# Mutating a nanobody against a Ralstonia DUF1364 protein

The target is a DUF1364 domain-containing protein from Ralstonia mannitolilytica.

Target sequence: MTYRDRKLLSVIHELPCMNCGIHGMTQAAHRNEGKGMGIKTSDALVAALCVDCHRELDSGKNWLREERRDFWNRMYVKTMQQLIERGLIEVAK

Starting nanobody: EVQLVESGGGLVQAGESLRLSCAASGSISSFPMLGWYRQPPGKQREGVAAIFLSGSLKYAESVKGRFAISKANAKNTVYLQMNSLRPEDTAVYYCKVDRKPDEYWGQGTQVTVSS

Predicted structure:
């Protein structure tokens, strides 16, 4: 069962892009987990990236697969830090 | 490994122009993204402009039409041309490069726009 959370994805859109720092066009960039279809990525595995930075990641022209994975991971770490430090997500009571 | 040094800041009046420069210690021709950020007094750092390896340019809405990012690969330098400056553009301006495995930042240059 794949975790789905529209509220979390909505909050991601309010963040600046973790790469370029520009507001207003941020999307939730899901982790690209595998080859082939049939694997749904959890909404908990999203990085806050704008359309342009996300497109540059997906193009693959300038990056090896491992480099793209490492870049996404860095953006994910920044995203989770911002979500928690800004109080946009909290530990359940 | 990459050092970045910004220059070209100063005190100007509203409506005037400045050109910021960011000199890199090495080649910038292969960097996936080069960007300018700013931190206004008492506010968080925000992205201003980016230039991608693909040639695409991106600007914050507040500066679109007034600012222009460019680069000179032969000089390992990124520029931000700032026209029609407003008091709201007052900030410390930073350049940043995003490069595996890390990102690198300059020390910043102050821009102050008086009314």
């Amino acid at each position: 069962m794949t975790y789905r959370d529209r509220k979390l994805l909505s909050v991601i859109h309010e963040l600046p892009c973790m790469n370029c720092g520009i507001h207003g066009m941020t999307q939730a960039a899901h982790r690209n987990e595998g080859k082939g279809m049939g694997i749904k990525t959890s909404d908990a595995l999203v990085a806050a990236l704008c359309v342009d930075c996300h497109r540059e990641l997906d193009s693959g022209k300038n990056w090896l697969r491992e480099e793209r994975r490492d870049f996404w991971n860095r953006m994910y770490v920044k995203t989770m830090q911002q979500l928690i430090e800004r109080g946009l997500i909290e530990v359940a009571k | 490994e990459v050092q970045l040094v910004e220059s070209g800041g100063g005190l100007v009046q509203a409506g005037e122009s400045l050109r910021l420069s960011c000199a890199a210690s090495g080649s910038i021709s292969s960097f996936p993204m080069l960007g300018w950020y700013r931190q206004p007094p008492g506010k968080q750092r925000e992205g201003v402009a980016a230039i991608f390896l693909s040639g695409s340019l991106k600007y914050a809405e507040s500066v679109k039409g007034r600012f222009a990012i460019s680069k000179a690969n032969a000089k390992n330098t990124v520029y931000l041309q700032m026209n029609s400056l407003r008091p709201e553009d007052t900030a410390v301006y930073y350049c940043k490069v995003d490069r595996k495995p890390d990102e690198y930042w300059g020390q910043g240059t102050q821009v102050t726009v008086s009314s």

The site on the target includes a loop from Asn19 to Ile22, a helix bearing Asp52 and Glu56, a loop with Asn62 and Trp63, and a helix presenting Glu67, Asp70, Phe71, Arg74 and Lys78.

All structures and binding outcomes here come from computation rather than experiment. Numbering is sequential along each chain, and residues belong to the nanobody unless marked as the target's.

## Leu53→Tyr/Ser56→Asp/Asp102→Asn

Q: What do two CDR2 mutations and one in CDR3 do to the starting design?

A: Predicted binding is essentially unchanged. Asp56 gains a salt bridge to target Arg55 but sits near the like charge of target Asp52. Tyr53 gives up leucine's packing against target Asn62, and residue 102 still only grazes target Arg74. Gains and losses may cancel, and the starting design stays.

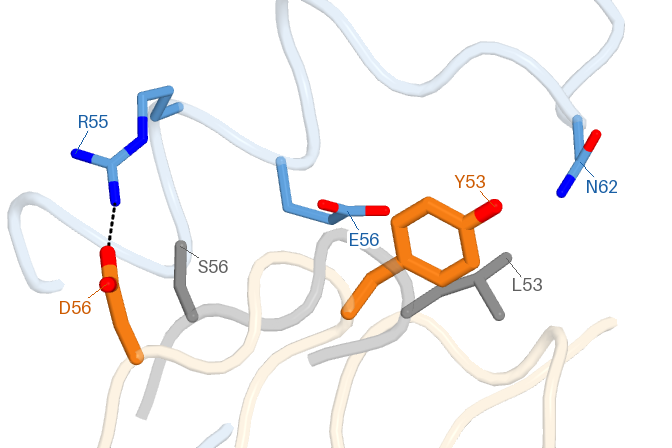
Leu53→Tyr/Ser56→Asp, with old side chains in gray, new ones in orange, and target Arg55, Glu56 and Asn62 in blue. In every panel, a dashed line is a polar contact in that particular model; a bond that most other predictions lack is treated as absent in the text.

## Asp98→Gly

Q: What happens when this CDR3 side chain is removed?

A: The design ranks far lower. Asp98 lies against target Phe71 and pairs with target Arg74, and with glycine no reliable complex is predicted. Losing those contacts is the likely cause, perhaps along with added loop flexibility.

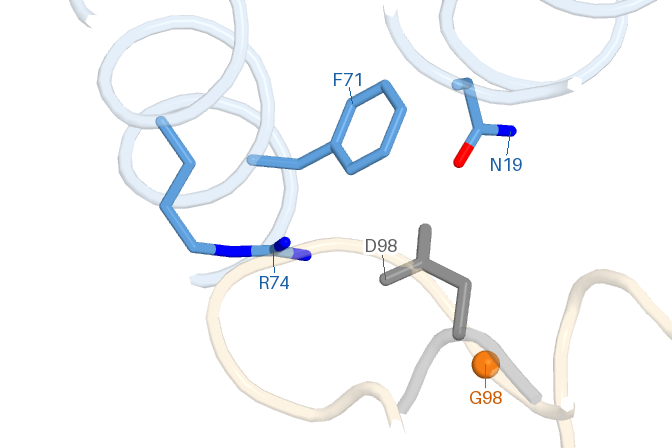
Asp98→Gly, laid onto the earlier pose, beside target Asn19, Phe71 and Arg74.

## Ser54→Arg/Ser56→Tyr/Glu103→Asp

Q: How do two larger CDR2 residues fare alongside a shorter CDR3 acid?

A: Predicted binding is greatly reduced. The serines have little contact to lose, whereas Glu103 forms a salt bridge with target Lys78. Shorter reach or added bulk could be responsible, but the variant's placement is too uncertain to tell.

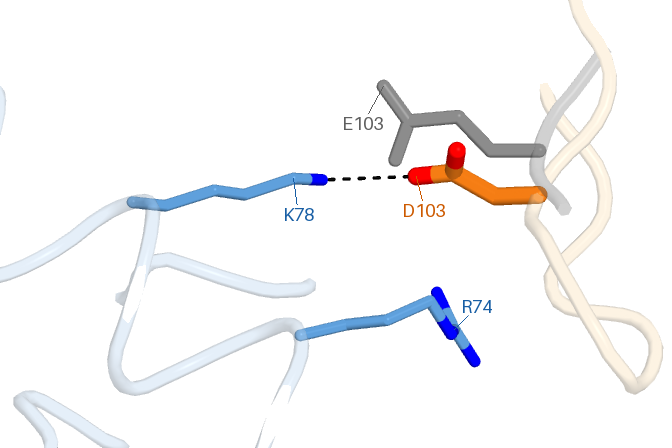
Glu103→Asp with target Arg74 and Lys78.

## Glu103→Tyr

Q: Can an aromatic ring stand in for this acid?

A: The mutation is predicted to be strongly deleterious. Tyrosine cannot form the salt bridge to target Lys78, and no convincing pose emerges. As the only change, it suggests that this basic patch prefers a carboxylate to a bulky neutral ring.

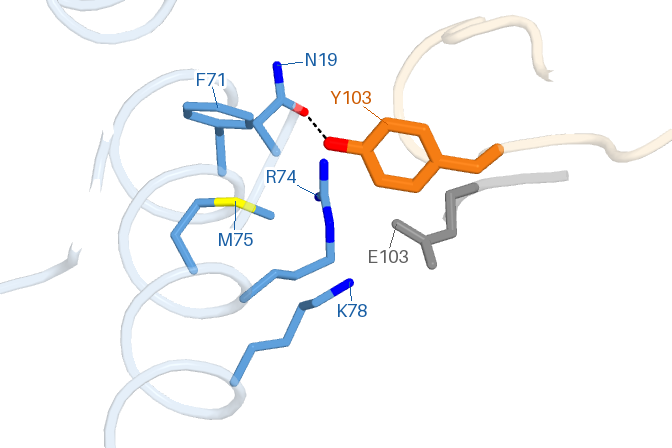
Glu103→Tyr among target Phe71, Arg74, Met75 and Lys78.

## Phe52→Tyr/Ser56→His/Lys58→Glu

Q: What follows from a hydroxyl, an imidazole and a charge reversal in CDR2?

A: This design is far inferior by the score and cannot be placed reliably. In the starting design, Phe52 rests on target Asp52 and Cys53, while Lys58 lies along target Cys20, Ile22 and Cys50 and pairs with target Asp52. Glu58 would plausibly repel that acid, though its effect is not isolated.

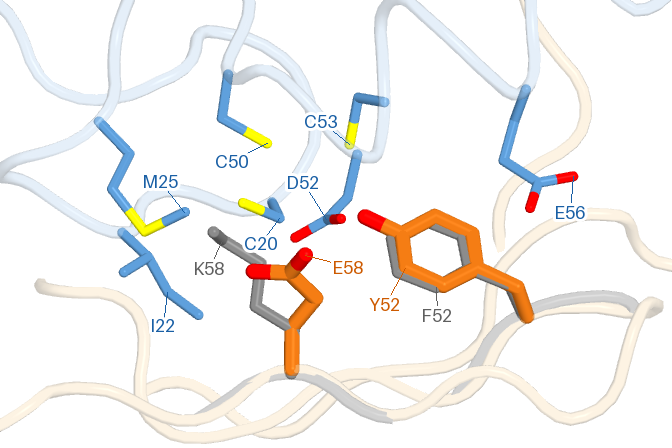
Phe52→Tyr/Lys58→Glu, superimposed on the earlier pose, near target Cys20, Ile22, Asp52 and Cys53.

## Phe52→Lys/Ser54→Met/Asp102→Ser

Q: What if lysine replaces the CDR2 ring while two peripheral residues change?

A: Predicted binding is sharply reduced, and the binding mode becomes uncertain. Ser54 and Asp102 only brush the target, so losing the Phe52 packing is the likeliest explanation. A positive charge near target Asp52 apparently does not compensate in this combination.

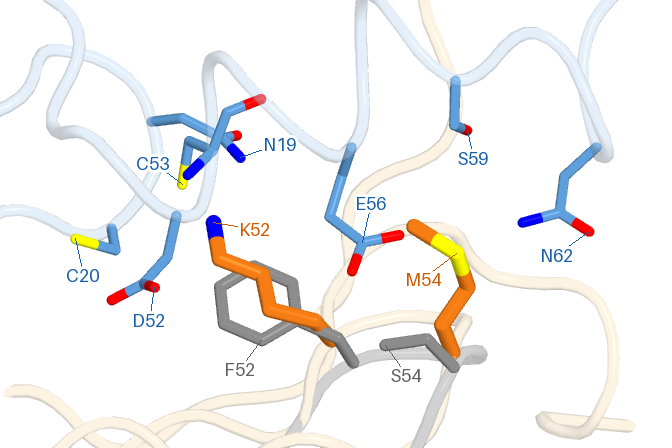
Phe52→Lys/Ser54→Met, overlaid on the earlier pose, with target Asp52, Cys53 and Glu56.

## Leu53→Ala

Q: Does trimming this CDR2 leucine matter?

A: The mutation is predicted to be neutral and is not kept. Alanine loses the packing against target Asn62 and just reaches target Glu56, suggesting that the leucine contact contributes little.

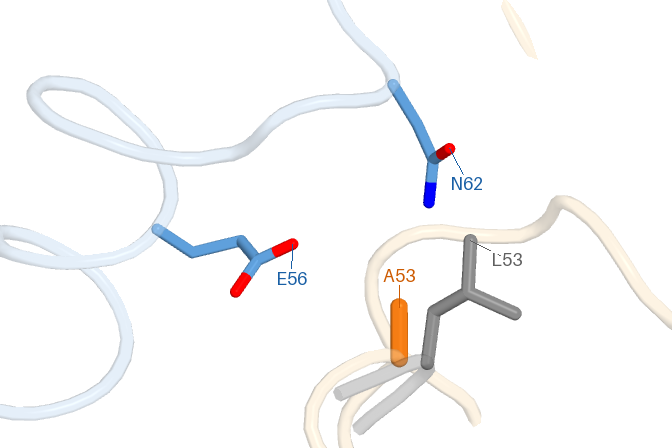
Leu53→Ala with target Glu56 and Asn62.

## Lys58→Arg/Glu103→Pro

Q: How does a larger base in CDR2 combine with a proline in CDR3?

A: The pair ranks lower. Arg58 keeps the salt bridge to target Asp52, but its packing shifts from target Cys20, Ile22 and Cys50 to target Met25 and Asp52. Pro103 loses the bridge to target Lys78. Either change could be costly, although a complex is still predicted without that bridge.

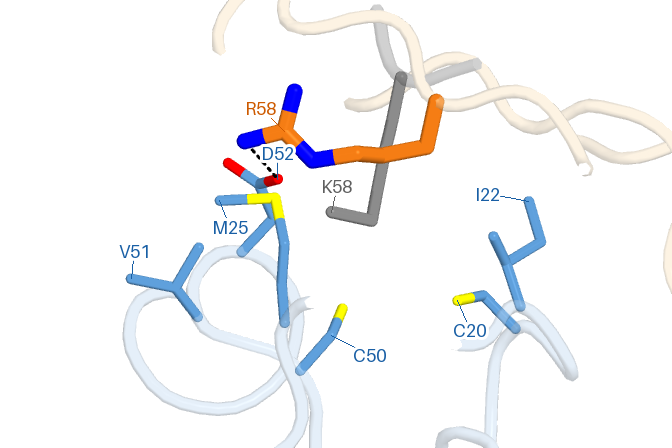
Lys58→Arg among target Cys20, Ile22, Met25, Cys50 and Asp52.

## Ser56→Thr/Asp98→Glu/Asp102→Thr

Q: What comes of two threonines and a longer CDR3 acid?

A: The design is superior by the score and becomes the best design so far, with all three mutations carried forward. Glu98 keeps aspartate's contacts with target Phe71 and Arg74. Thr56 now lightly touches target Asp52 and Arg55, and Thr102 remains marginal. Glutamate's reach may improve the salt-bridge geometry, but the contacts do not establish a cause.

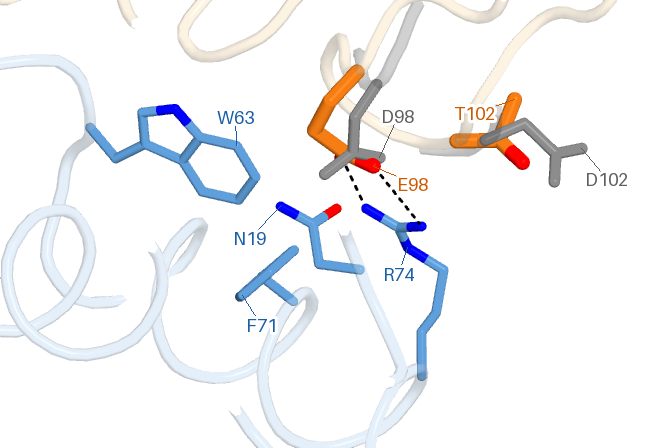
Asp98→Glu/Asp102→Thr with target Asn19, Trp63, Phe71 and Arg74.

## Lys58→Arg/Glu98→Asp/Thr102→Asn

Q: What is the effect of three mutations that preserve charge?

A: Predicted binding is reduced relative to the best design so far. The salt bridges to target Asp52 and Arg74 survive, Asp98 adds contact with target Asn19, and residue 102 stays peripheral. Arg58 again leaves target Cys20, Ile22 and Cys50 for target Met25. Both arginine designs hint that lysine's slimmer shape fits better, although the shorter acid may also contribute here.

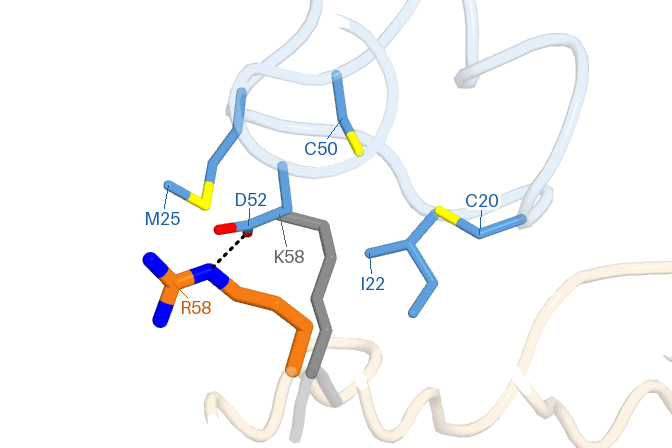
Lys58→Arg beside target Cys20, Ile22, Met25, Cys50 and Asp52.

## Leu53→Asn

Q: How does a polar amide do at this CDR2 position?

A: It ranks about the same and is not adopted. Packing against target Asn62 dwindles to a glancing touch, again suggesting that the interface depends little on this leucine.

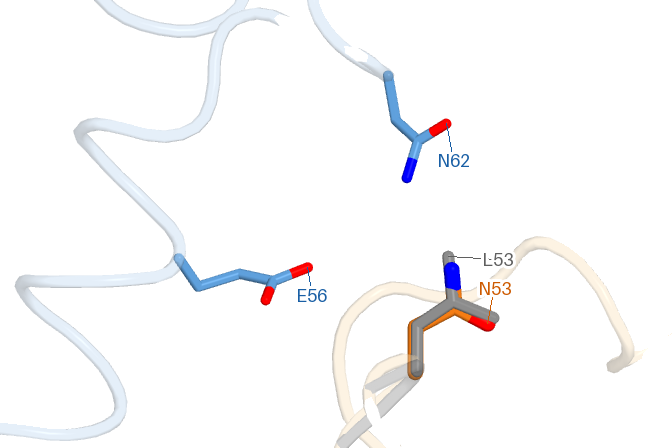
Leu53→Asn near target Glu56 and Asn62.

## Pro101→Leu/Glu103→Met

Q: What do two flexible hydrophobic side chains do in CDR3?

A: Together they are predicted to be highly deleterious, leaving no trustworthy pose. In the best design so far, the Pro101 backbone hydrogen-bonds to target Arg74, and Glu103 pairs with target Arg74 and Lys78. Methionine cannot replace those charge pairs, and removing proline may also alter the loop.

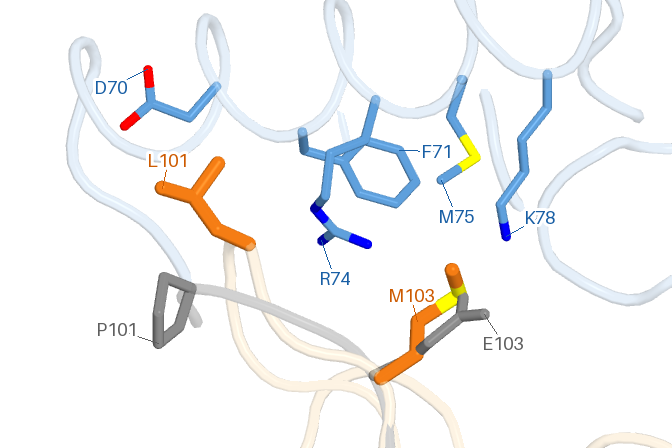
Pro101→Leu/Glu103→Met, placed on the earlier pose, with target Asp70, Arg74 and Lys78.

## Ser54→Asn/Pro101→Ser

Q: What about an amide in CDR2 and a small hydroxyl side chain in CDR3?

A: Predicted binding is improved, and both mutations are carried forward. Ser101 retains the backbone hydrogen bond to target Arg74 and adds packing and a hydrogen bond with target Asp70. Elsewhere, Pro32 meets target Glu56, and the Lys100 backbone bonds to target Arg74. Asn54 makes no lasting contact, so serine is the more plausible contributor, though it is not tested alone.

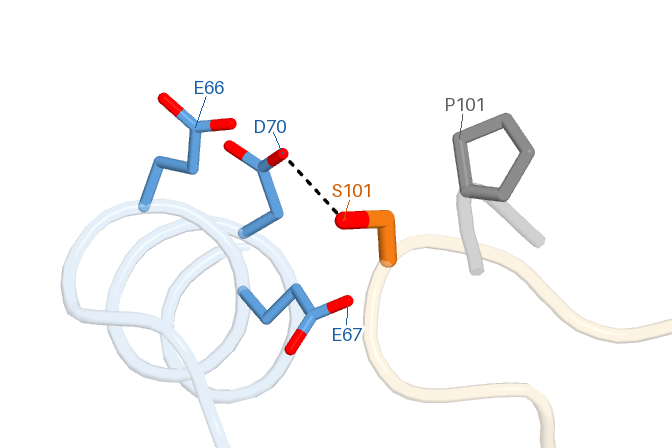
Pro101→Ser with target Glu66, Glu67 and Asp70.

## Tyr59→Ser/Ser101→Tyr/Thr102→Ile

Q: What happens with less bulk in CDR2 and more in CDR3?

A: The design ranks much lower. Tyr101 lies against target Glu67 and Asp70 but loses serine's hydrogen bond to the latter. Lys100 loses contacts with target Asn62 and Trp63, as does Tyr37 with target Gly21. Residues 59 and 102 remain marginal, so the large ring may be displacing CDR3.

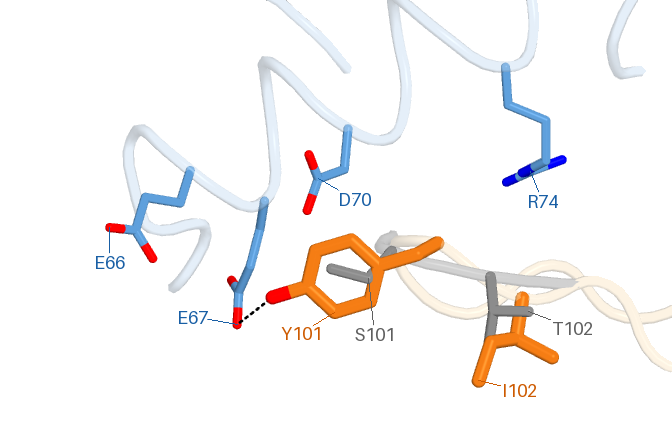
Ser101→Tyr/Thr102→Ile beside target Glu67, Asp70 and Arg74.

## Phe31→Ala

Q: What results from removing a CDR1 ring?

A: The mutation is predicted to be beneficial and is kept. Neither side chain touches the target consistently. Glu103 gains packing against target Arg74, while Tyr37 loses a hydrogen bond to the target Cys20 backbone and contact with target Gly21. These mixed shifts do not explain the gain, which may be indirect.

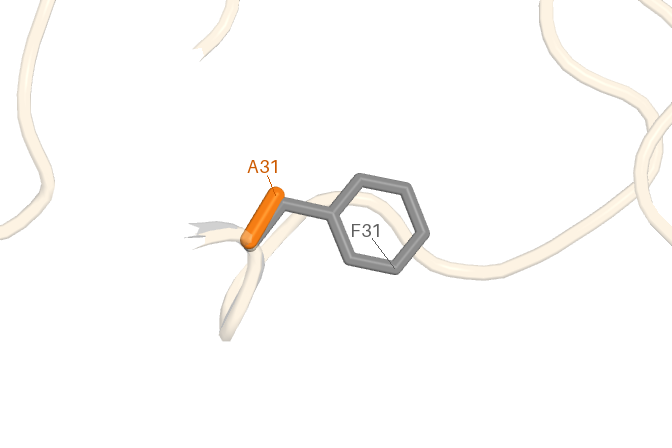
Phe31→Ala, with no target residue near enough to be drawn.

## Phe52→His/Leu53→Phe

Q: How do adjacent histidine and phenylalanine rings fare in CDR2?

A: By the score, this is inferior to the best design so far. His52 still rests on target Asp52 and Cys53, and Phe53 gains packing against target Cys53, Glu56 and Trp63. However, Pro32 loses its packing with target Trp63, and Lys58 with target Cys20. The new contacts may come at the expense of more useful ones.

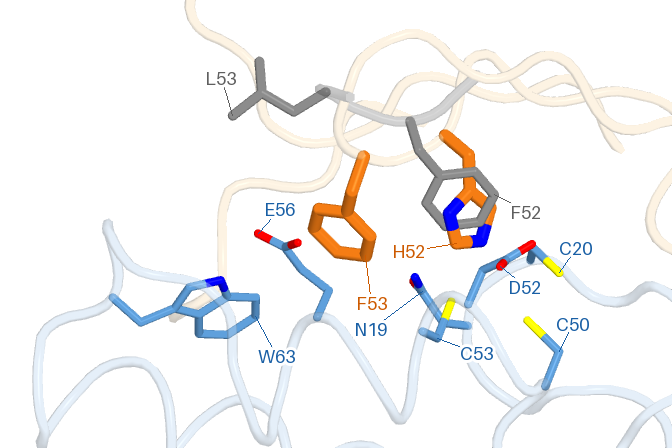
Phe52→His/Leu53→Phe among target Cys20, Asp52, Cys53, Glu56 and Trp63.

## Phe31→Ala/Ser54→Asn/Ser56→Thr/Asp98→Glu/Pro101→Ser/Asp102→Thr

The best design overall carries these six mutations. It ranks far higher than the start, and its interface is predicted with confidence.

Final nanobody: EVQLVESGGGLVQAGESLRLSCAASGSISSAPMLGWYRQPPGKQREGVAAIFLNGTLKYAESVKGRFAISKANAKNTVYLQMNSLRPEDTAVYYCKVERKSTEYWGQGTQVTVSS

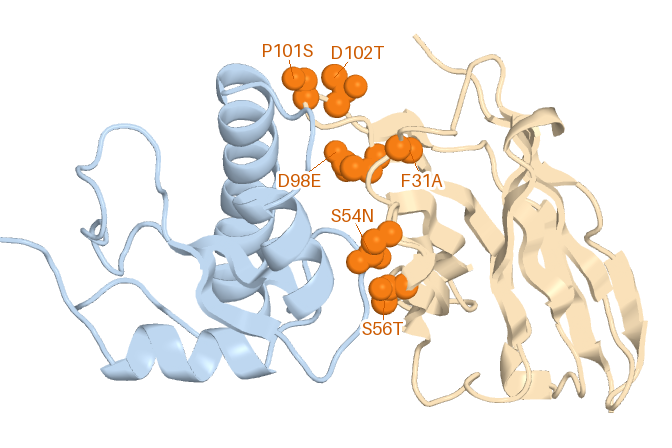
The final complex, with the target in pale blue, the nanobody in pale orange and the mutated side chains as orange spheres.

## What this target wants from a binder

In CDR3, the predictions favor glutamates at 98 and 103 facing target Arg74 and Lys78, and a small hydrogen-bonding residue at 101 for target Asp70. In CDR2, they favor phenylalanine at 52 and lysine at 58, which combines packing with a salt bridge to target Asp52.

Met33, Tyr37, Gly47 and Lys96 hold the target's Asn19–Gly21 loop in the model, while Pro32 and Lys100 contact target Trp63. Alternatives at these positions are untested. Position 53 tolerates several side chains, and alanine is preferred to phenylalanine at 31.

The predictions disfavor glycine at 98 and tyrosine at 103 most directly. Combined mutations also argue against other replacements of Glu103, changes to Phe52 or Lys58, and bulky residues at 101.